The target was a flavodoxin-like domain-containing protein from Lactobacillaceae.

Target sequence: MAVVIYFSRAGQNKQHGAAQFINVGNTALVADKLATQLGCPAVALQAIPAYAAEDYAATLQRTKAELAQAAAVQLAPLTVDLTAQTQLLLGFPIWWRTLPQVVVTFLQQVDLAGKQLYPFCTHEGSGFGRSLDALQKLAPQAQLLPGLAVRGSNAYKADQALTNWLQSLQLK

Starting binder sequence: DDDDDDLQFIFAQLDKDNPDILIYYYLFKGKLVKVIEMESEEIPGEIIAYIEFDGKKYEIKYDAEDDVDIDDVIKNLLENN

Co-folded model of the target and the binder:
Amino acid sequence: MAVVIYFSRAGQNKQHGAAQFINVGNTALVADKLATQLGCPAVALQAIPAYAAEDYAATLQRTKAELAQAAAVQLAPLTVDLTAQTQLLLGFPIWWRTLPQVVVTFLQQVDLAGKQLYPFCTHEGSGFGRSLDALQKLAPQAQLLPGLAVRGSNAYKADQALTNWLQSLQLK
Amino acid sequence: DDDDDDLQFIFAQLDKDNPDILIYYYLFKGKLVKVIEMESEEIPGEIIAYIEFDGKKYEIKYDAEDDVDIDDVIKNLLENN
Repeated sequence: MAVVIYFSRAGQNKQHGAAQFINVGNTALVADKLATQLGCPAVALQAIPAYAAEDYAATLQRTKAELAQAAAVQLAPLTVDLTAQTQLLLGFPIWWRTLPQVVVTFLQQVDLAGKQLYPFCTHEGSGFGRSLDALQKLAPQAQLLPGLAVRGSNAYKADQALTNWLQSLQLK
Repeated sequence: DDDDDDLQFIFAQLDKDNPDILIYYYLFKGKLVKVIEMESEEIPGEIIAYIEFDGKKYEIKYDAEDDVDIDDVIKNLLENN
């Protein structure tokens, strides 16, 4: 059984090298399309405190500090029971060439033994950066499968890339 | 051209033996592109990407801290042969 787990930030974001306000985060849009194609639930990870939607510069400062300090970013309680879920499609934006620290918190809090982990990311040119290496180190008990990198500015038209990716993994 | 089927992402994965090596697969105009990406051992922060396409091999290098759009770099490289 499959579930989409993702972290995403709406609001002021970098799109095509410039700050733009987006009402739905790029990763959330990809996650919604993915969950629709699979016919499965999607669950958003929520950082505490939330990242300021209207202030990209403040978000950059906070996330840089979180990464440098390996900060334990607090995660709101999950609304899904992952015990029966064997296939986790894990989505995140690429921040500073790696995972957001709230995703690190998620990986540290859940039992991933015997699960298949299918990563997907949104980025503005870095691809996955160092995030897949980080995932393997943080969840060595899971099987890490090939991932999908989507440019955030192309998230709105990611349907065919998602279809192709899922077919290549025999999930659809 | 932007996302109009010139360069299409397929998937990415870590190298089987070395998690410091990332492998990307794309299609460019229907033909397979393999990209092998790693950090330079000689220059801290430098990213090296080896590209295999249509029997040809290419090498690109860029600084990890630069705002480089690697997909655009690959597309431009392959369009110019």

All structures and binding effects described here were computational predictions, not measurements.

Together, the binder mutations p.Ala12Trp, p.Gln13Leu and p.Ile70Gln appeared highly detrimental to predicted binding. Ala12 had rested against target Phe128 and Gln13 against target Pro146, while Ala12 and Ile70 had formed backbone hydrogen bonds with target Gly147 and Gly125, respectively. The mutant could not be placed reliably, so crowding by tryptophan remained a conjecture.

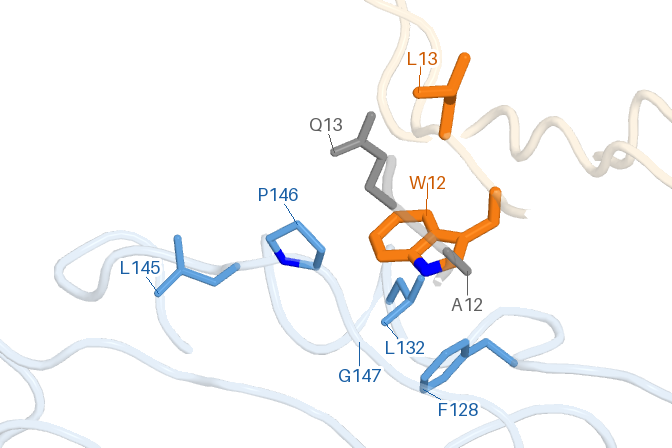
Binder p.Ala12Trp and p.Gln13Leu near target Phe128, Pro146 and Gly147, with old side chains gray, new ones orange and target residues blue. Throughout, dashed lines are the polar contacts of just the one model drawn; a bond that most other predictions lack is treated as absent in the text.

With p.Gln13Lys, the modelled complex seemed more tightly bound, and this mutant became the working design. Lysine lay against target Pro146 as glutamine had, and binder Tyr24 lost its hydrogen bond to the backbone of target Phe128. These contacts did not explain the gain.

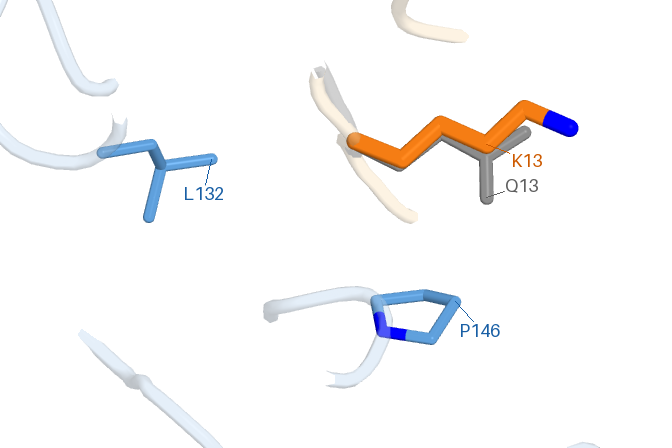
Binder p.Gln13Lys near target Leu132 and Pro146.

In silico, the affinity of the p.Asp2Asn, p.Phe11Leu and p.Glu39Gln mutant declined sharply relative to the working design. Leu11 still met target Pro146, but position 2 lost a backbone hydrogen bond with target Lys157, and position 39 no longer grazed target Arg130. Removing negative charges near these basic residues may have contributed.

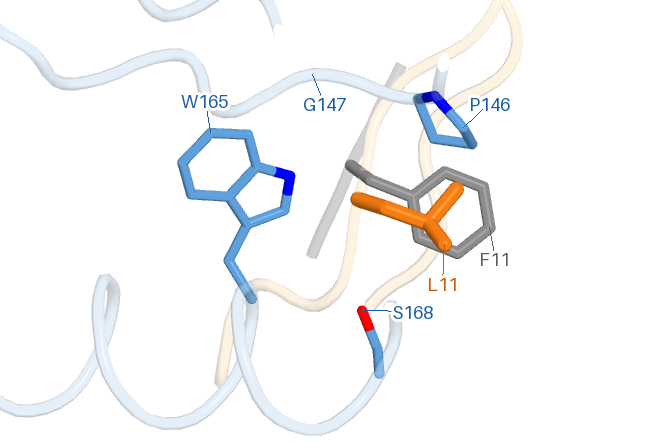
Binder p.Phe11Leu near target Pro146, Trp165 and Ser168.

The combination of p.Asp3Glu, p.Asp20Thr and p.Asp71Val appeared inconsequential for predicted binding and was not retained. The aspartates' salt bridges to target Lys157, Arg130 and Arg151 disappeared. Possibly in compensation, Thr20 formed a backbone hydrogen bond with Arg130 and removed a like charge beside target Asp133, while binder Tyr24 regained its bond to target Phe128.

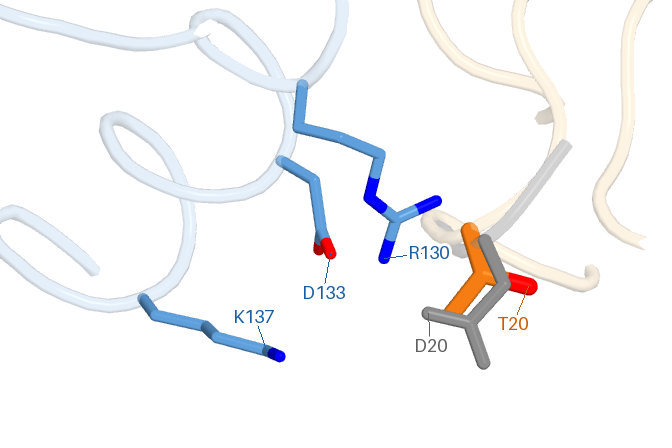
Binder p.Asp20Thr near target Arg130, Asp133 and Lys137.

With p.Asp2Gln, p.Phe9Trp and p.Asp69Thr, the modelled complex seemed more loosely bound. Phe9 had covered target Leu148 and Ala149, whereas the larger tryptophan left Leu148 and hydrogen-bonded to target His123. That bond perhaps failed to repay the loss of Asp69's salt bridge to target Arg151, binder Asp20's to target Arg130, and Asp2's bond to target Lys157.

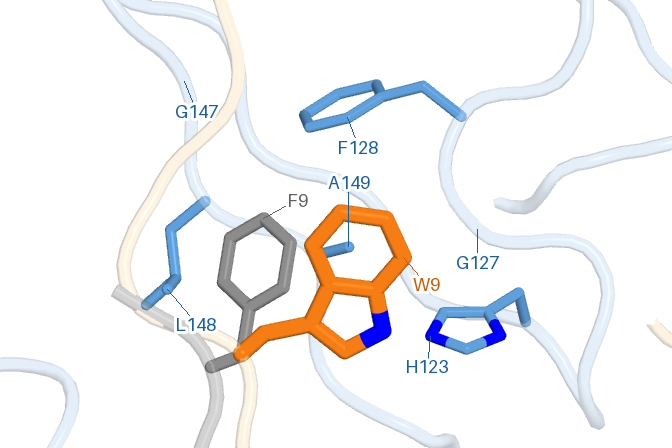
Binder p.Phe9Trp near target His123, Leu148 and Ala149.

For the p.Asp2Asn, p.Phe11His and p.Ile70Val mutant, computed affinity fell far below that of the working design. His11 stayed against target Pro146 and added a hydrogen bond to target Ser168. However, Val70 lacked the backbone bond to target Gly125, and position 2 again released target Lys157; either loss could have mattered.

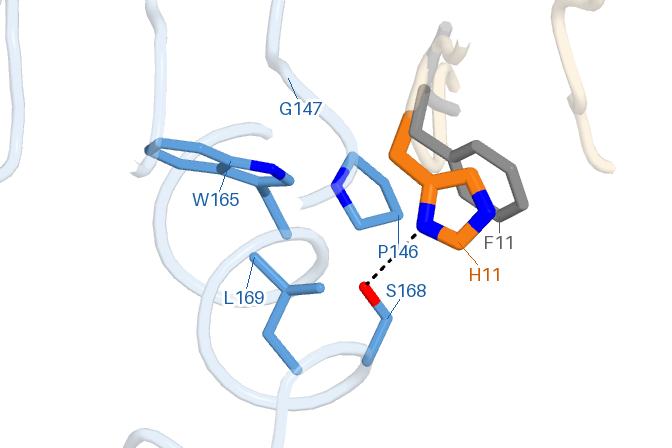
Binder p.Phe11His near target Pro146, Trp165 and Ser168.

Jointly, p.Asp20Lys, p.Leu22Val and p.Glu39Asp appeared beneficial to predicted binding and were carried forward. Position 20 surrendered its salt bridge to target Arg130 but no longer held a negative charge beside target Asp133. Where Glu39 had only grazed Arg130, the shorter Asp39 formed salt bridges with both it and target Arg97. Val22 remained peripheral, and binder Tyr24 recovered its contacts with target Gly127 and Phe128. Better charge matching was a plausible cause, although no mutation was tested alone.

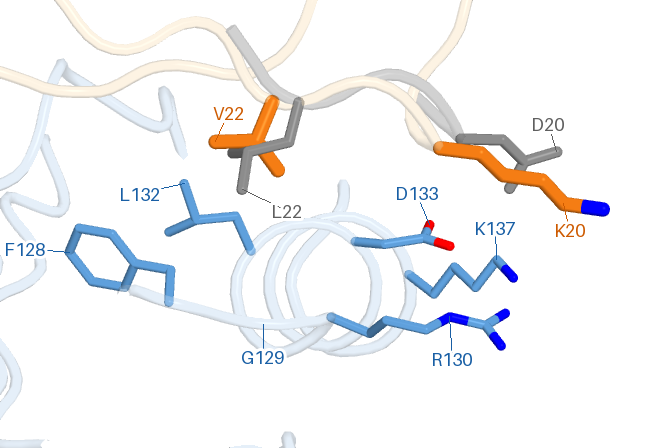
Binder p.Asp20Lys and p.Leu22Val near target Arg130, Leu132 and Asp133.

With p.Gly45Asn, p.Ala49Leu and p.Asp63Asn, the modelled complex seemed more tightly bound, and all three entered the working design. None of these positions consistently touched the target before or after, so the effect was presumably indirect. Elsewhere, binder Lys20 gained a backbone hydrogen bond with target Arg130, binder Asp39 lost its bridge to that arginine, and binder Ile70 settled against target Ser126.

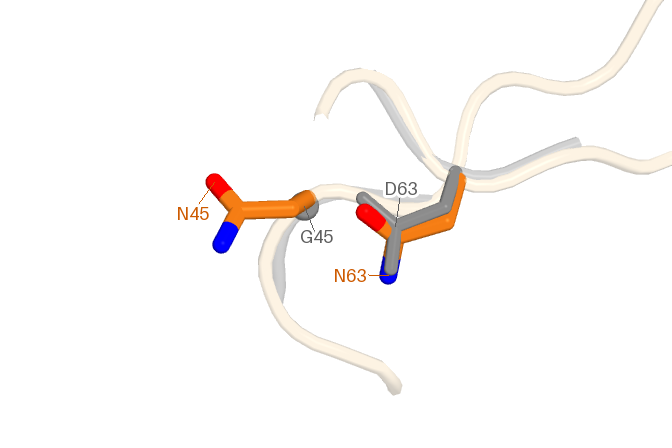
Binder p.Gly45Asn and p.Asp63Asn, with no target residue near enough to draw.

In silico, the p.Glu37Met mutant's affinity was on par with the working design, which was kept. Uncharged methionine gave up the salt bridge to target Arg97, while binder Asp39 regained its bridge to target Arg130, perhaps offsetting the loss.

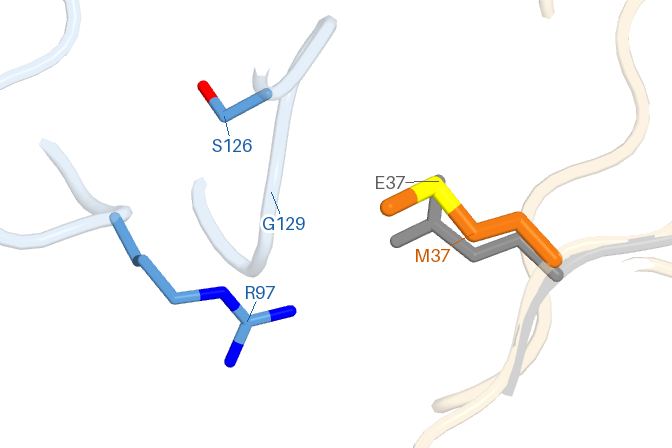
Binder p.Glu37Met near target Arg97, Ser126 and Gly129.

The set of p.Val22Ile, p.Asp39Glu and p.Ile70Trp appeared strongly detrimental to predicted binding. Ile22 gained packing against target Phe128, and Glu39 bridged target Arg130 as well as Arg97. Trp70 still hydrogen-bonded to target Gly125, but no longer backbone to backbone, and binder Asp69 lost its packing there. The bulky indole may have disturbed the close approach to this loop.

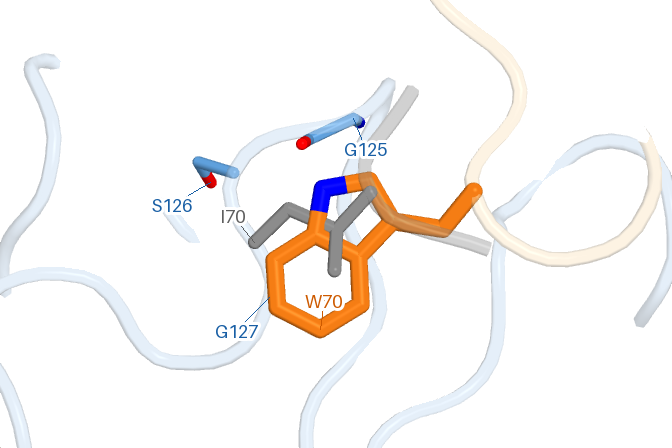
Binder p.Ile70Trp near target Gly125, Ser126 and Gly127.

With p.Phe11Glu, p.Ala12Ser and p.Glu37Gln, the modelled complex seemed much more loosely bound. Ser12 preserved alanine's contacts, Glu11 kept target Pro146 but lost Ser168, and Gln37 exchanged the bridge to target Arg97 for a hydrogen bond to the backbone of target Gly129. Since that bridge had seemed dispensable, the likelier cost lay in placing polar groups against the target's nonpolar Pro146 and Phe128.

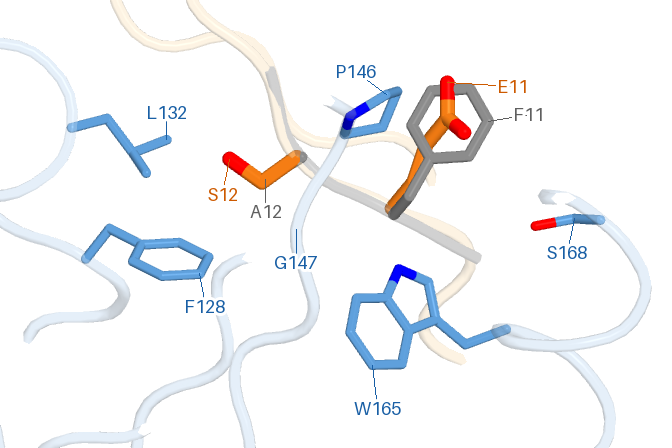
Binder p.Ala12Ser and p.Phe11Glu near target Phe128, Pro146 and Ser168.

The computed affinity of the p.Ala12Leu, p.Lys20Gln and p.Ile47Val mutant declined steeply relative to the working design. The original residues had engaged target Phe128 and Gly147, Arg130, and Arg97, respectively, but no trustworthy arrangement emerged for the mutant. As with tryptophan, leucine may have been too large for position 12.

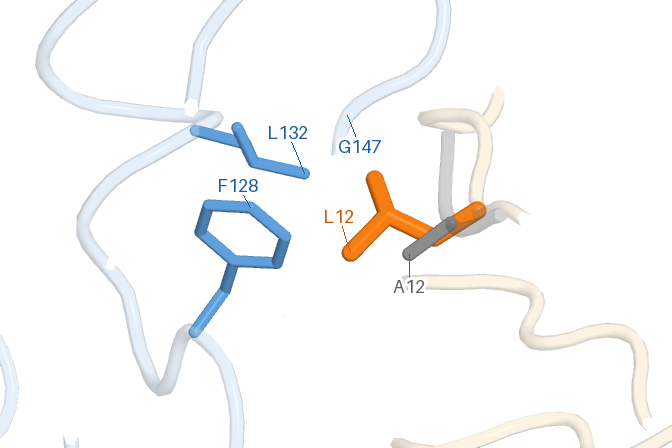
Binder p.Ala12Leu, laid onto the earlier design's pose, near target Phe128, Leu132 and Gly147.

In combination, p.Phe11Ser, p.Ala12Val and p.Val22Leu appeared severely detrimental to predicted binding. Val12 kept the backbone bond to target Gly147 and, like Leu22, packed against target Leu132. Ser11, however, only brushed target Pro146, and binder Tyr24 lost its packing with target Gly127. The missing aromatic ring or the added branch at position 12 could have been responsible.

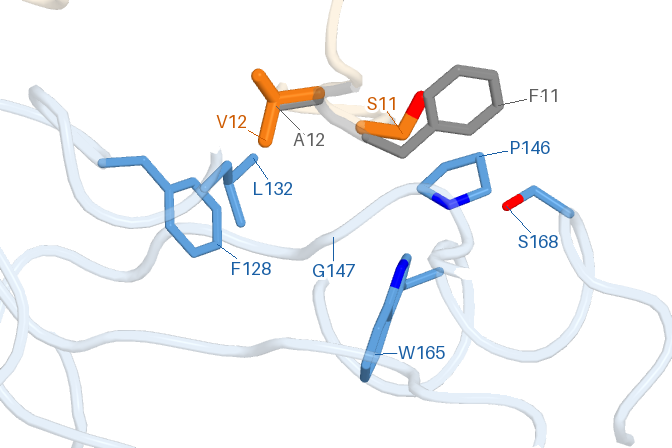
Binder p.Ala12Val and p.Phe11Ser near target Phe128, Leu132 and Pro146.

With p.Ile47Val, the modelled complex seemed about as tightly bound, and isoleucine was retained. The shorter side chain scarcely reached target Arg97, but binder Ala64 came into contact with that arginine, possibly replacing the lost packing.

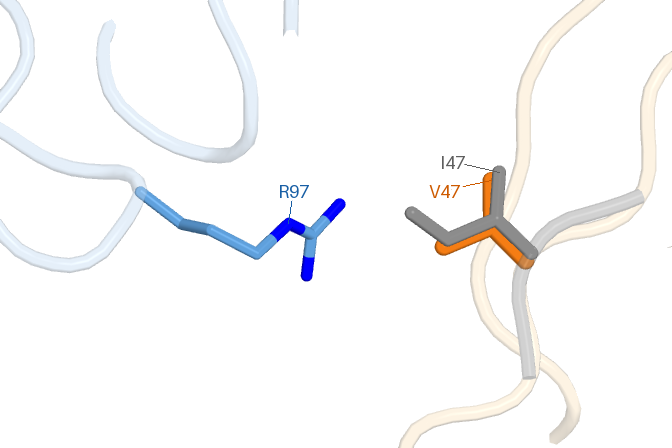
Binder p.Ile47Val near target Arg97.

In silico, the p.Ile10Leu, p.Phe11Leu and p.Ile70Met mutant roughly matched the working design in affinity and was not adopted. Position 10 remained marginal beside target Trp165. Leu11 kept target Pro146 and Met70 kept the backbone bond to target Gly125, although packing against target Ser168 and Ser126 was lost. This tolerance suggested that leucine at position 11 had not by itself caused the earlier decline.

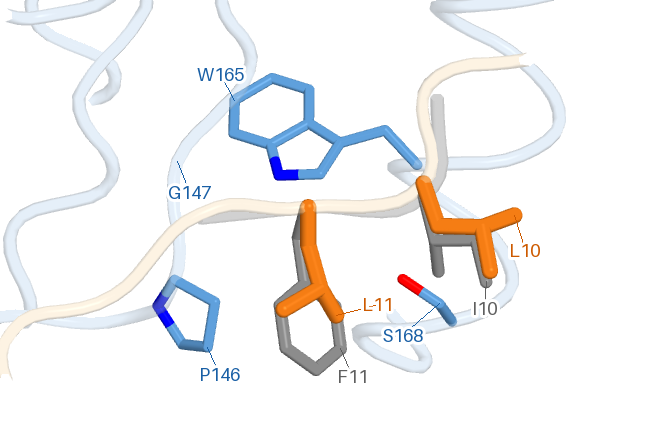
Binder p.Phe11Leu and p.Ile10Leu near target Pro146, Trp165 and Ser168.

Together, p.Lys13Tyr, p.Leu14Tyr and p.Pro19Ala appeared highly detrimental to predicted binding. Tyr13 stayed on target Pro146. Tyr14 kept leucine's contacts with target Leu132, Asp133 and Gln136, adding target Leu144 and a hydrogen bond to Asp133, while Ala19 lost proline's backbone bond with target Arg130. A more flexible binder loop or an awkwardly fitted tyrosine might have outweighed the added contacts.

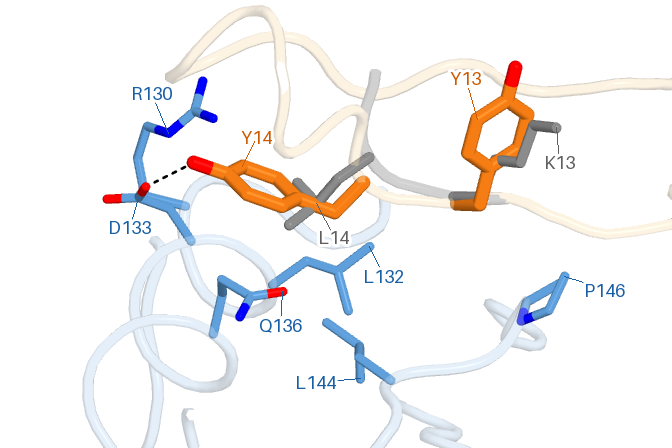
Binder p.Leu14Tyr and p.Lys13Tyr near target Asp133, Leu144 and Pro146.

The best design combined p.Gln13Lys, p.Asp20Lys, p.Leu22Val, p.Glu39Asp, p.Gly45Asn, p.Ala49Leu and p.Asp63Asn. Its interface was modelled with confidence, and its predicted binding was far better than that of the starting design.

Final binder sequence: DDDDDDLQFIFAKLDKDNPKIVIYYYLFKGKLVKVIEMDSEEIPNEIILYIEFDGKKYEIKYNAEDDVDIDDVIKNLLENN

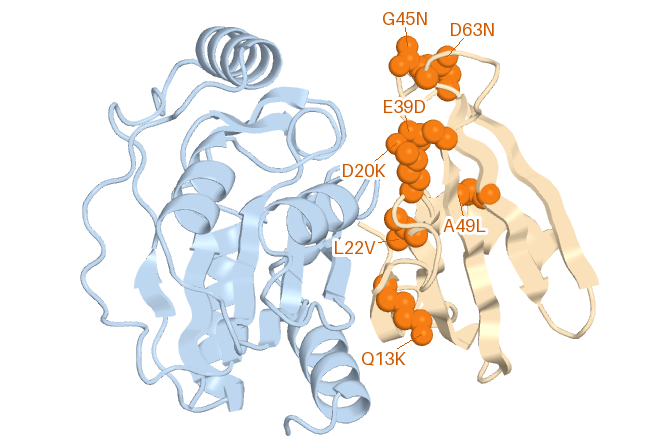
The final complex, with the target pale blue, the binder pale orange and side chains differing from the start as orange spheres.

Overall, the predictions favored a binder strand bonded to the backbone of target Gly147, with a small alanine at position 12 against target Phe128. Nonpolar binder residues flanked it: Phe9 on target Leu148 and Ala149, phenylalanine or leucine at 11 on target Pro146, and Leu14 on the target helix bearing Leu132. Lysine at binder position 13 was the only improvement isolated. Along the target's glycine-rich loop, the favored arrangement had binder Tyr24 on target Gly127, and isoleucine or methionine at 70 preserving the backbone bond to target Gly125.

The predictions also favored acidic binder residues at 39 and 69, facing target Arg97 and Arg151, and Pro19 followed by a non-acidic residue near target Arg130 and Asp133. They argued against enlarging position 12, making position 11 polar, or introducing larger aromatic rings at 9, 14 or 70, although each of these warnings was inferred from mutants carrying several mutations.